# Shaping a nanobody against an Arsenophonus phage tail assembly chaperone

A helical tyrosine, ringed by nonpolar binder side chains, marks this site on the phage tail assembly chaperone from Arsenophonus. Nothing here is measured: every structure and outcome is a prediction.

Target sequence: MAKFTLIPKPTFKANVLIPVAGKKEPEVVTFTFNHKAMSELETMREMPIDEFYQQIIADWAIEEPYHADNLKLLFDNYPPAASAISTTYYSELLGQREKNS

Starting nanobody: QVQLVESGGALVQPGGSLRLSCAASGFTNIIGSDSWYRQAPGKEREWVAAIFSLFGWTSYEDSVKGRFTISRDDARNTVYLQMNSLKPEDTAVYYCARLTVSRGKPKLYWGQGTQVTVSS

In silico complex, binder last:
Amino acid sequence: MAKFTLIPKPTFKANVLIPVAGKKEPEVVTFTFNHKAMSELETMREMPIDEFYQQIIADWAIEEPYHADNLKLLFDNYPPAASAISTTYYSELLGQREKNS
Amino acid sequence: QVQLVESGGALVQPGGSLRLSCAASGFTNIIGSDSWYRQAPGKEREWVAAIFSLFGWTSYEDSVKGRFTISRDDARNTVYLQMNSLKPEDTAVYYCARLTVSRGKPKLYWGQGTQVTVSS
């Protein structure tokens, strides 16, 4: 990031940890997320949940192309993905961190 | 350190109900998601339900929809799974899990499990 400004970059990347049936270690999948202002996110909470995810996701590092039908397939085949994505998105957007131990 | 401890597993008859609890301790992060998984003998561990802590959004595996309810008590830092209309197919060790993310570092924590047995 070159310089801090009042207008953020339109997207940011983050790693989403998706638990997979039969594996001890979850898969790490990189997503490109759309930055949304907090006021916008508050109004977006009333939209259908599938539309909400489409608004916050810009792209992913999965071999298959990112689009609405494939996002549905992700959620159908990897049900933990939905909560993993929302946890990752809000944690990164709000700057959540754990205390060092 | 951080810890997840499940309780409430028991032997019940088909059609019965149980409530599982998952007590969390040592976590300092505000945002996360909690999940219940189960593993039947000879099968892979499978996801059952999840709750996103910030907004309380819930989701369920298709076979438990309408029968199971995940919930949180933030004051007790405890996650529950209310299981109604239990079937023999629900027999499994149930695990709770918590996903947290800090500065791009996701971490998944597991409890040790509690046994649920549904049989006559």

Numbering runs sequentially along each chain, without an antibody scheme. The tyrosine is target Tyr90, and all three binder CDR loops meet its helix. CDR1 and CDR3 also reach the target's Gln96–Glu98 loop. Each trial makes one or more swaps in the incumbent, the best design so far.

## Trial 1: I30Y/L108V

For predicted binding, is I30Y/L108V an upgrade or a downgrade? A large downgrade. In the incumbent, CDR1's Ile30 only grazes target Gln96, and CDR3's Leu108 brushes target Leu17, Pro19 and Pro26. The variant cannot be placed reliably, and such light contacts do not explain why.

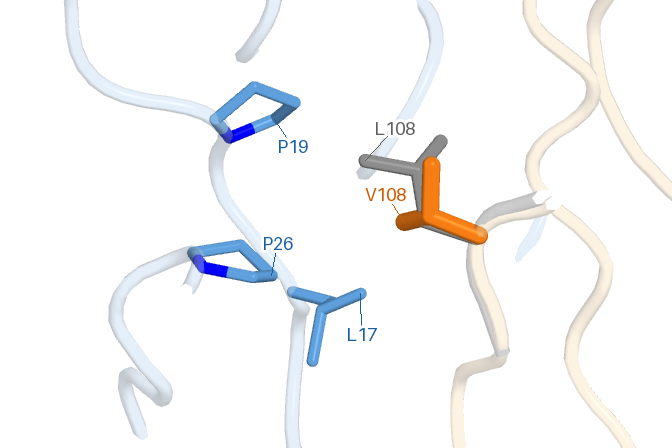
L108V laid onto the earlier design's pose, with the old side chain gray, the new one orange, and target Leu17, Pro19 and Pro26 blue. Each close-up shows one of several predicted models, with close polar atoms joined by dashes; some don't hold up in repeat predictions, and the text doesn't count them.

## Trial 2: F52P/P106S

Would you expect F52P/P106S to destabilise the complex? Yes, it is likely destabilised severely. CDR2's Phe52 normally rests against target Ser86, Thr87 and Tyr90, and CDR3's Pro106 against target Leu17. No dependable binding arrangement emerges, perhaps because the aromatic ring is lost or either loop changes shape.

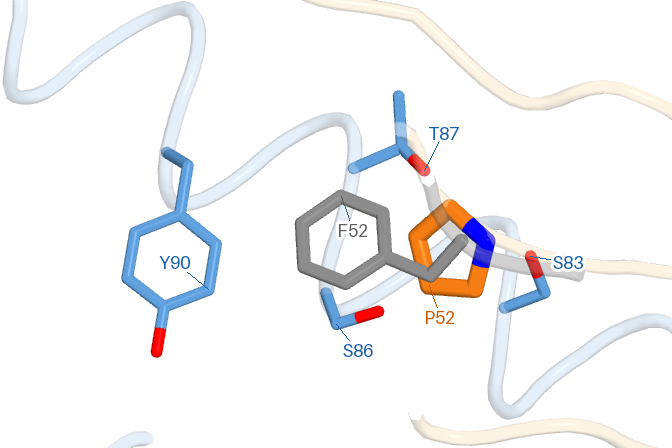
F52P beside target Ser83, Ser86, Thr87 and Tyr90.

## Trial 3: F52Y/R103E

True or false: would F52Y/R103E outperform the incumbent? False, it is predicted to bind far worse. One swap adds a hydroxyl to the ring lying on the target helix; the other reverses a positive charge near target Arg97. That reversal looks attractive on paper, yet the variant finds no convincing placement, and neither swap can be blamed individually.

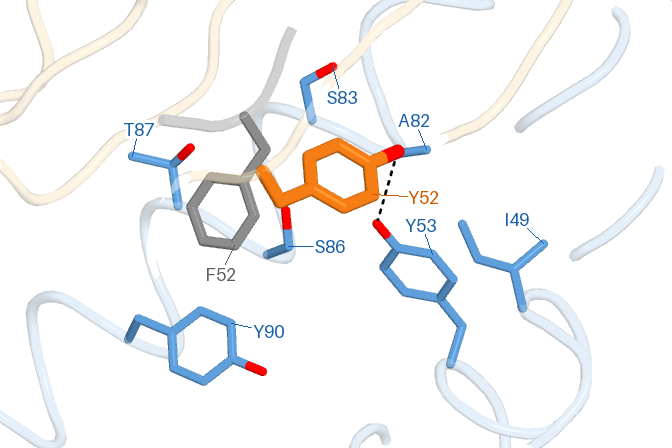
F52Y amid target residues including Ile49, Tyr53, Ser86 and Tyr90.

## Trial 4: L99W/L108K

How would binding shift with L99W/L108K? It is predicted to weaken sharply. Binder Leu99 nestles among target Leu17, Ala84 and Thr87, while binder Leu108 skims a nonpolar patch. Tryptophan may be too bulky, or lysine's charge unwelcome, but the variant's position is too uncertain to tell.

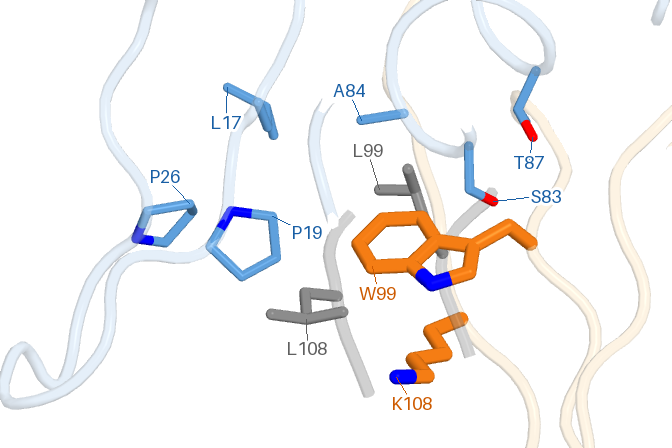
L99W/L108K with target Leu17, Pro19, Ala84 and Thr87.

## Trial 5: R103K/Y109R

Is R103K/Y109R a predicted upgrade or downgrade? Neither; it is a sideways move, and the incumbent stays. Binder Lys103 keeps arginine's charge and only brushes target Glu92, Gln96 and Arg97. Binder position 109 loses a faint contact with target Glu98. Neither original side chain appears essential.

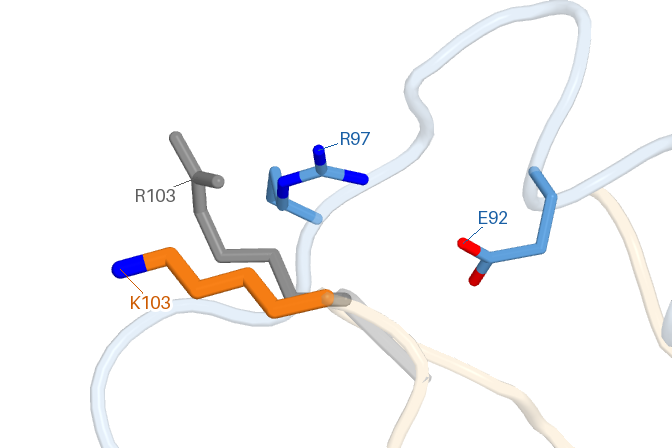
R103K near target Glu92 and Arg97.

## Trial 6: I31V/S33T

Would you expect I31V/S33T to destabilise the complex? No, it is likely stabilised, and both swaps carry forward.

Binder Thr33 keeps serine's hydrogen bond to target Thr87 and adds one from its own backbone. It also leans on target Ser83 and bonds to that residue's backbone. The smaller binder Val31 trades target Leu94 for Thr87, and the backbones of binder residues 30, 31 and 101 now hydrogen-bond to target Gln96. Together, the swaps seem to seat CDR1 more closely.

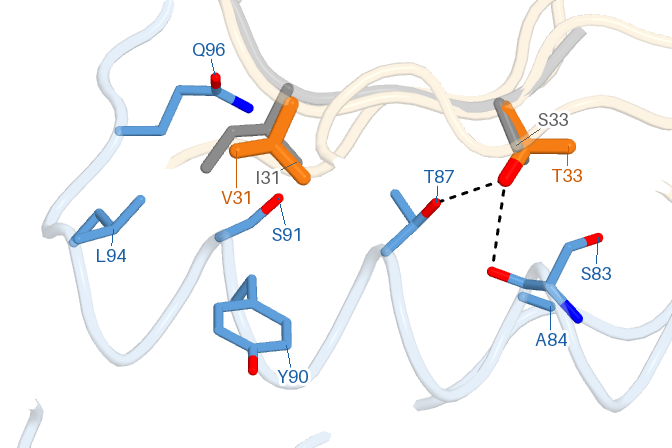
I31V/S33T with target Ser83, Thr87, Tyr90, Leu94 and Gln96.

## Trial 7: G32Y

True or false: would G32Y outperform the incumbent? True, it is predicted to bind better, and it is kept. Like the glycine, binder Tyr32 hardly meets target Thr87, although binder Val101 now reaches that residue. Direct contacts do not explain the gain; replacing a flexible glycine may steady CDR1.

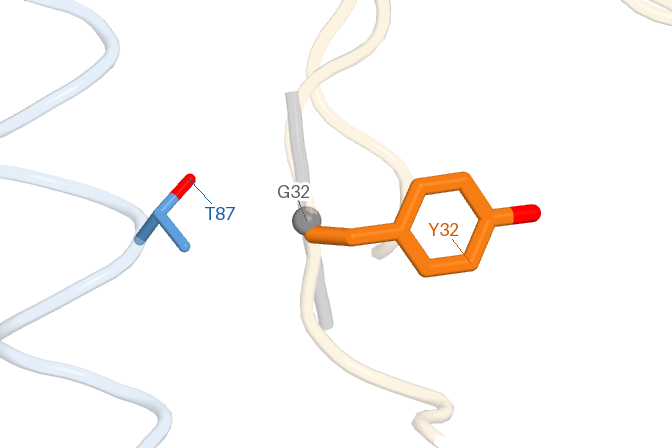
G32Y next to target Thr87.

## Trial 8: V31I

How would binding shift with V31I? It is predicted not to shift, so Val31 stays. Isoleucine exchanges contact with target Ser91 for Leu94 and Gln96, preserving the backbone hydrogen bond to Gln96. The tie hints that Thr33 drives the gain in trial 6, though binder Tyr32 is now present too.

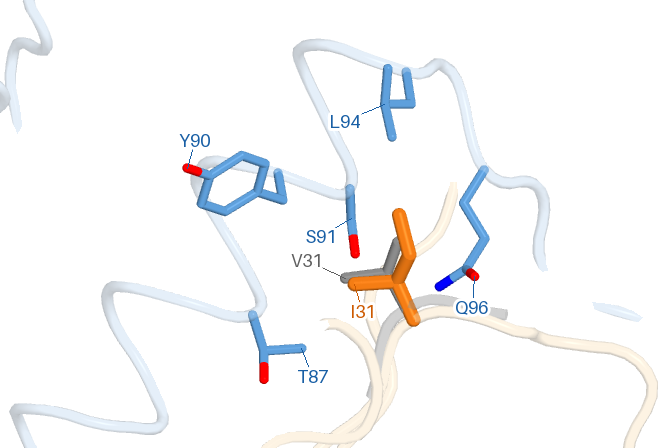
V31I among target Thr87, Tyr90, Ser91, Leu94 and Gln96.

## Trial 9: S102N/G104N

For predicted binding, is S102N/G104N an upgrade or a downgrade? An upgrade, and both swaps join the incumbent.

Binder Asn102 repeats serine's contacts with target Arg97 and Glu98. Binder Asn104 retains glycine's backbone bond to target Glu92, settles against target Ala14, Asn15 and Glu92, and hydrogen-bonds to Asn15 through both backbone and side chain. An amide suits a strand's exposed backbone, and this link plausibly outweighs binder Thr33's lost backbone bond to target Thr87.

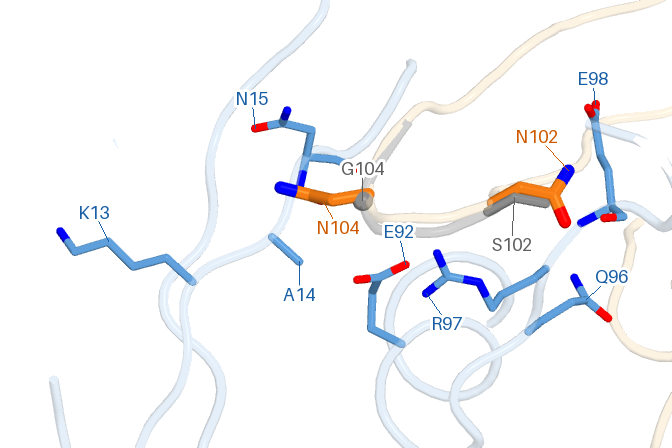
S102N/G104N with target Ala14, Asn15, Glu92, Arg97 and Glu98.

## Trial 10: F55Y/N102Q

Would you expect F55Y/N102Q to destabilise the complex? Yes, it is likely destabilised. Binder Tyr55 still lies against target Arg45 and Tyr90, and adds a hydrogen bond to Tyr90. However, the longer binder Gln102 loses the bond to target Glu98's backbone, and binder Val101 loses its bond to target Gln96. Those losses may outweigh the gain.

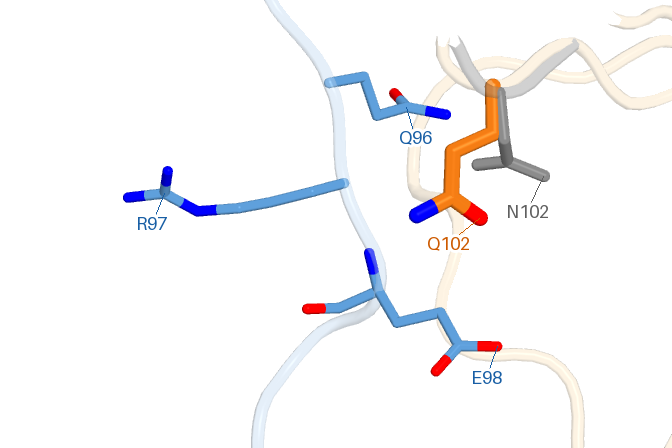
N102Q beside target Gln96, Arg97 and Glu98.

## Trial 11: F55E/L99F

True or false: would F55E/L99F outperform the incumbent? False, its predicted binding falls far short. Binder Glu55 forms a salt bridge with target Arg45 but abandons target Tyr90. Binder Phe99 keeps leucine's partners, while binder Asn104's backbone bond to target Asn15 disappears. Lost aromatic contact, added bulk or both could be responsible.

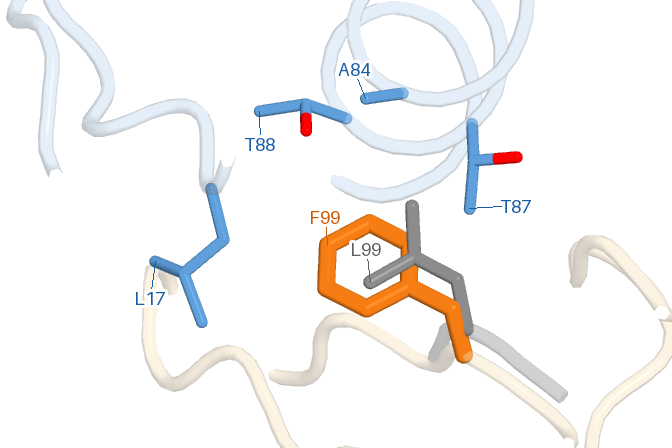
L99F against target Leu17, Ala84, Thr87 and Thr88.

## Trial 12: P106V

How would binding shift with P106V? It is expected to weaken greatly. Valine touches target Asn15 and Leu17 just as proline does, but binder Asn104 again loses its backbone bond to Asn15. A new bond from framework Glu44 to target Gly22 does not compensate. Proline's ring probably holds CDR3 in shape.

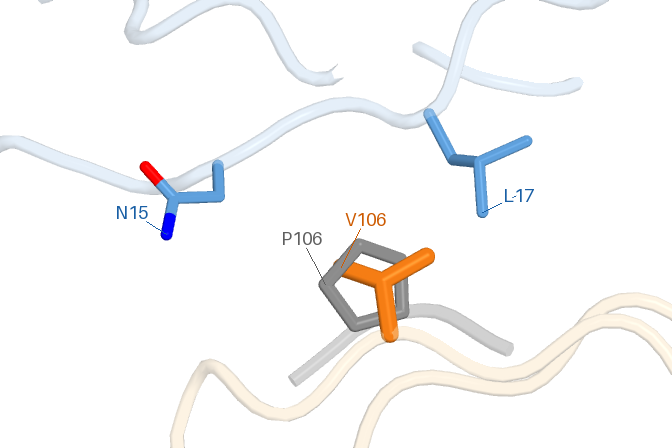
P106V beside target Asn15 and Leu17.

## Trial 13: T33S/N104G

Is T33S/N104G a predicted upgrade or downgrade? A downgrade. Binder Ser33 still bonds to target Thr87 but lets go of target Ser83. Binder Gly104 keeps only its backbone bond to target Glu92, giving up the strand. Either retreat could account for the result.

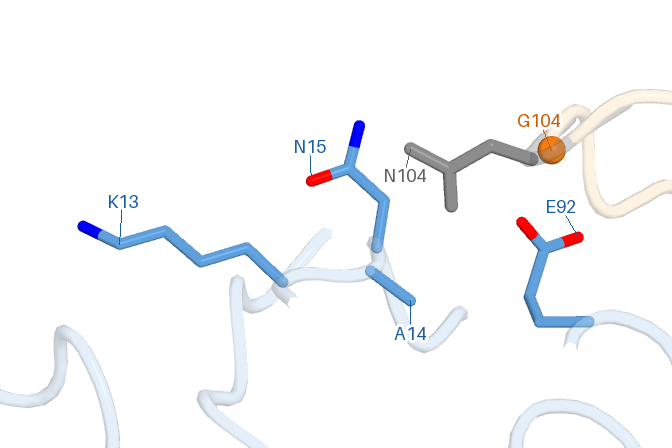
N104G with target Lys13, Ala14, Asn15 and Glu92.

## Trial 14: V31I/N104G

Would you expect V31I/N104G to destabilise the complex? Yes, its predicted stability drops. Binder Ile31 trades target Thr87 for Leu94, while binder Gly104 again forfeits target Ala14 and Asn15. Since V31I alone ties in trial 8, losing the asparagine is the likelier cause.

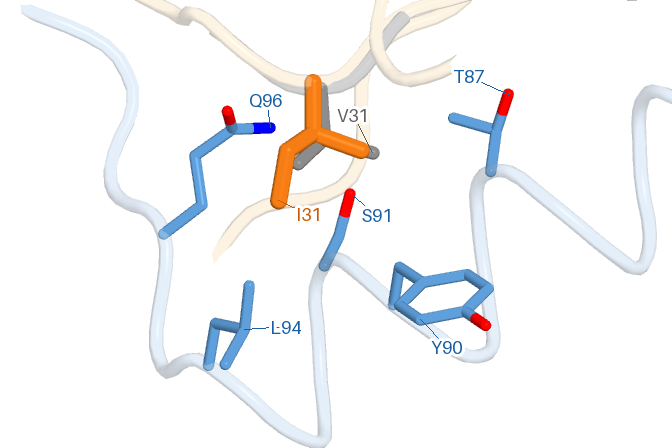
V31I with target Thr87, Tyr90, Ser91, Leu94 and Gln96.

## Trial 15: V101K

True or false: would V101K outperform the incumbent? False, its modelled binding is much worse. Lysine gains a salt bridge with target Glu92 but loses valine's contact with target Thr87, and its backbone bonds to target Ser91 instead of Gln96. A compact, branched side chain apparently suits this helix face better than a long, charged one.

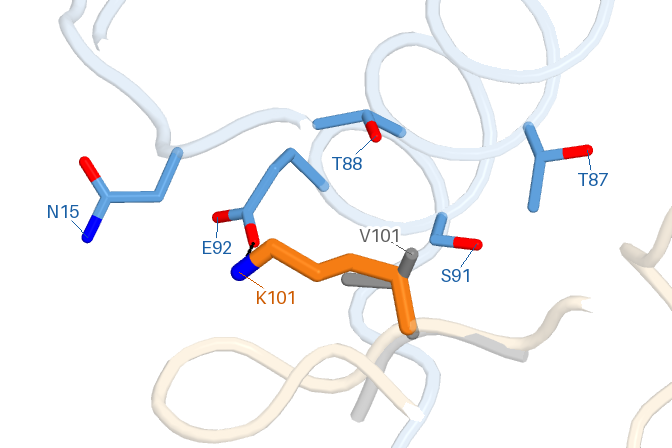
V101K near target Thr87, Thr88, Ser91 and Glu92.

## Trial 16: V31K/P106M

How would binding shift with V31K/P106M? It is predicted to weaken drastically. Lysine brings charge where binder Val31 fits against target Thr87, Tyr90, Ser91 and Gln96, while methionine removes the proline beside target Asn15 and Leu17. Either could hurt, but no trustworthy model of the complex emerges.

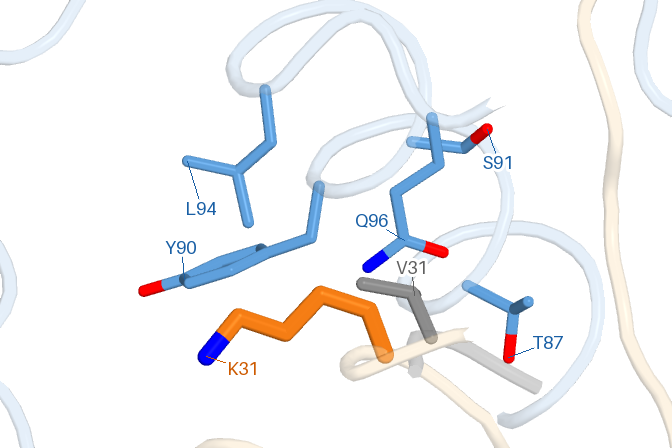
V31K among target Thr87, Tyr90, Ser91, Leu94 and Gln96.

## The resulting design

The overall best is the trial 9 design, carrying I31V/G32Y/S33T/S102N/G104N. It is predicted to bind far better than the start, with a confidently modelled interface.

Final sequence: QVQLVESGGALVQPGGSLRLSCAASGFTNIVYTDSWYRQAPGKEREWVAAIFSLFGWTSYEDSVKGRFTISRDDARNTVYLQMNSLKPEDTAVYYCARLTVNRNKPKLYWGQGTQVTVSS

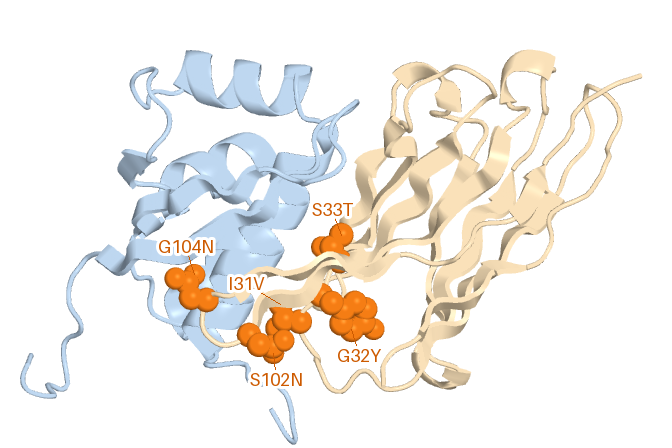
The whole final complex, with the target pale blue, the binder pale orange and the side chains changed from the start as orange spheres.

## What this target wants

The predictions favor nonpolar cover along the target's Tyr90 helix: phenylalanine at binder positions 52 and 55, valine or isoleucine at 31, leucine at 99 and compact valine at 101. The evidence for 52, 55 and 99 comes only from paired swaps. Binder Tyr37, Trp47, Leu54 and Trp57 add contacts but remain untested.

They also favor short polar side chains that reach target backbone: binder Thr33 to target Ser83, binder Asn104 to target Asn15, and asparagine or serine at binder 102 to target Glu98. Binder Tyr32 and Pro106 are preferred too, probably for loop shape.

They disfavor lysine at binder 101, replacing binder Pro106, and swaps that sacrifice the binder's backbone bonds to target Asn15 or Gln96. Neither salt-bridged variant improves predicted binding, so avoid trading a close fit for a charge pair.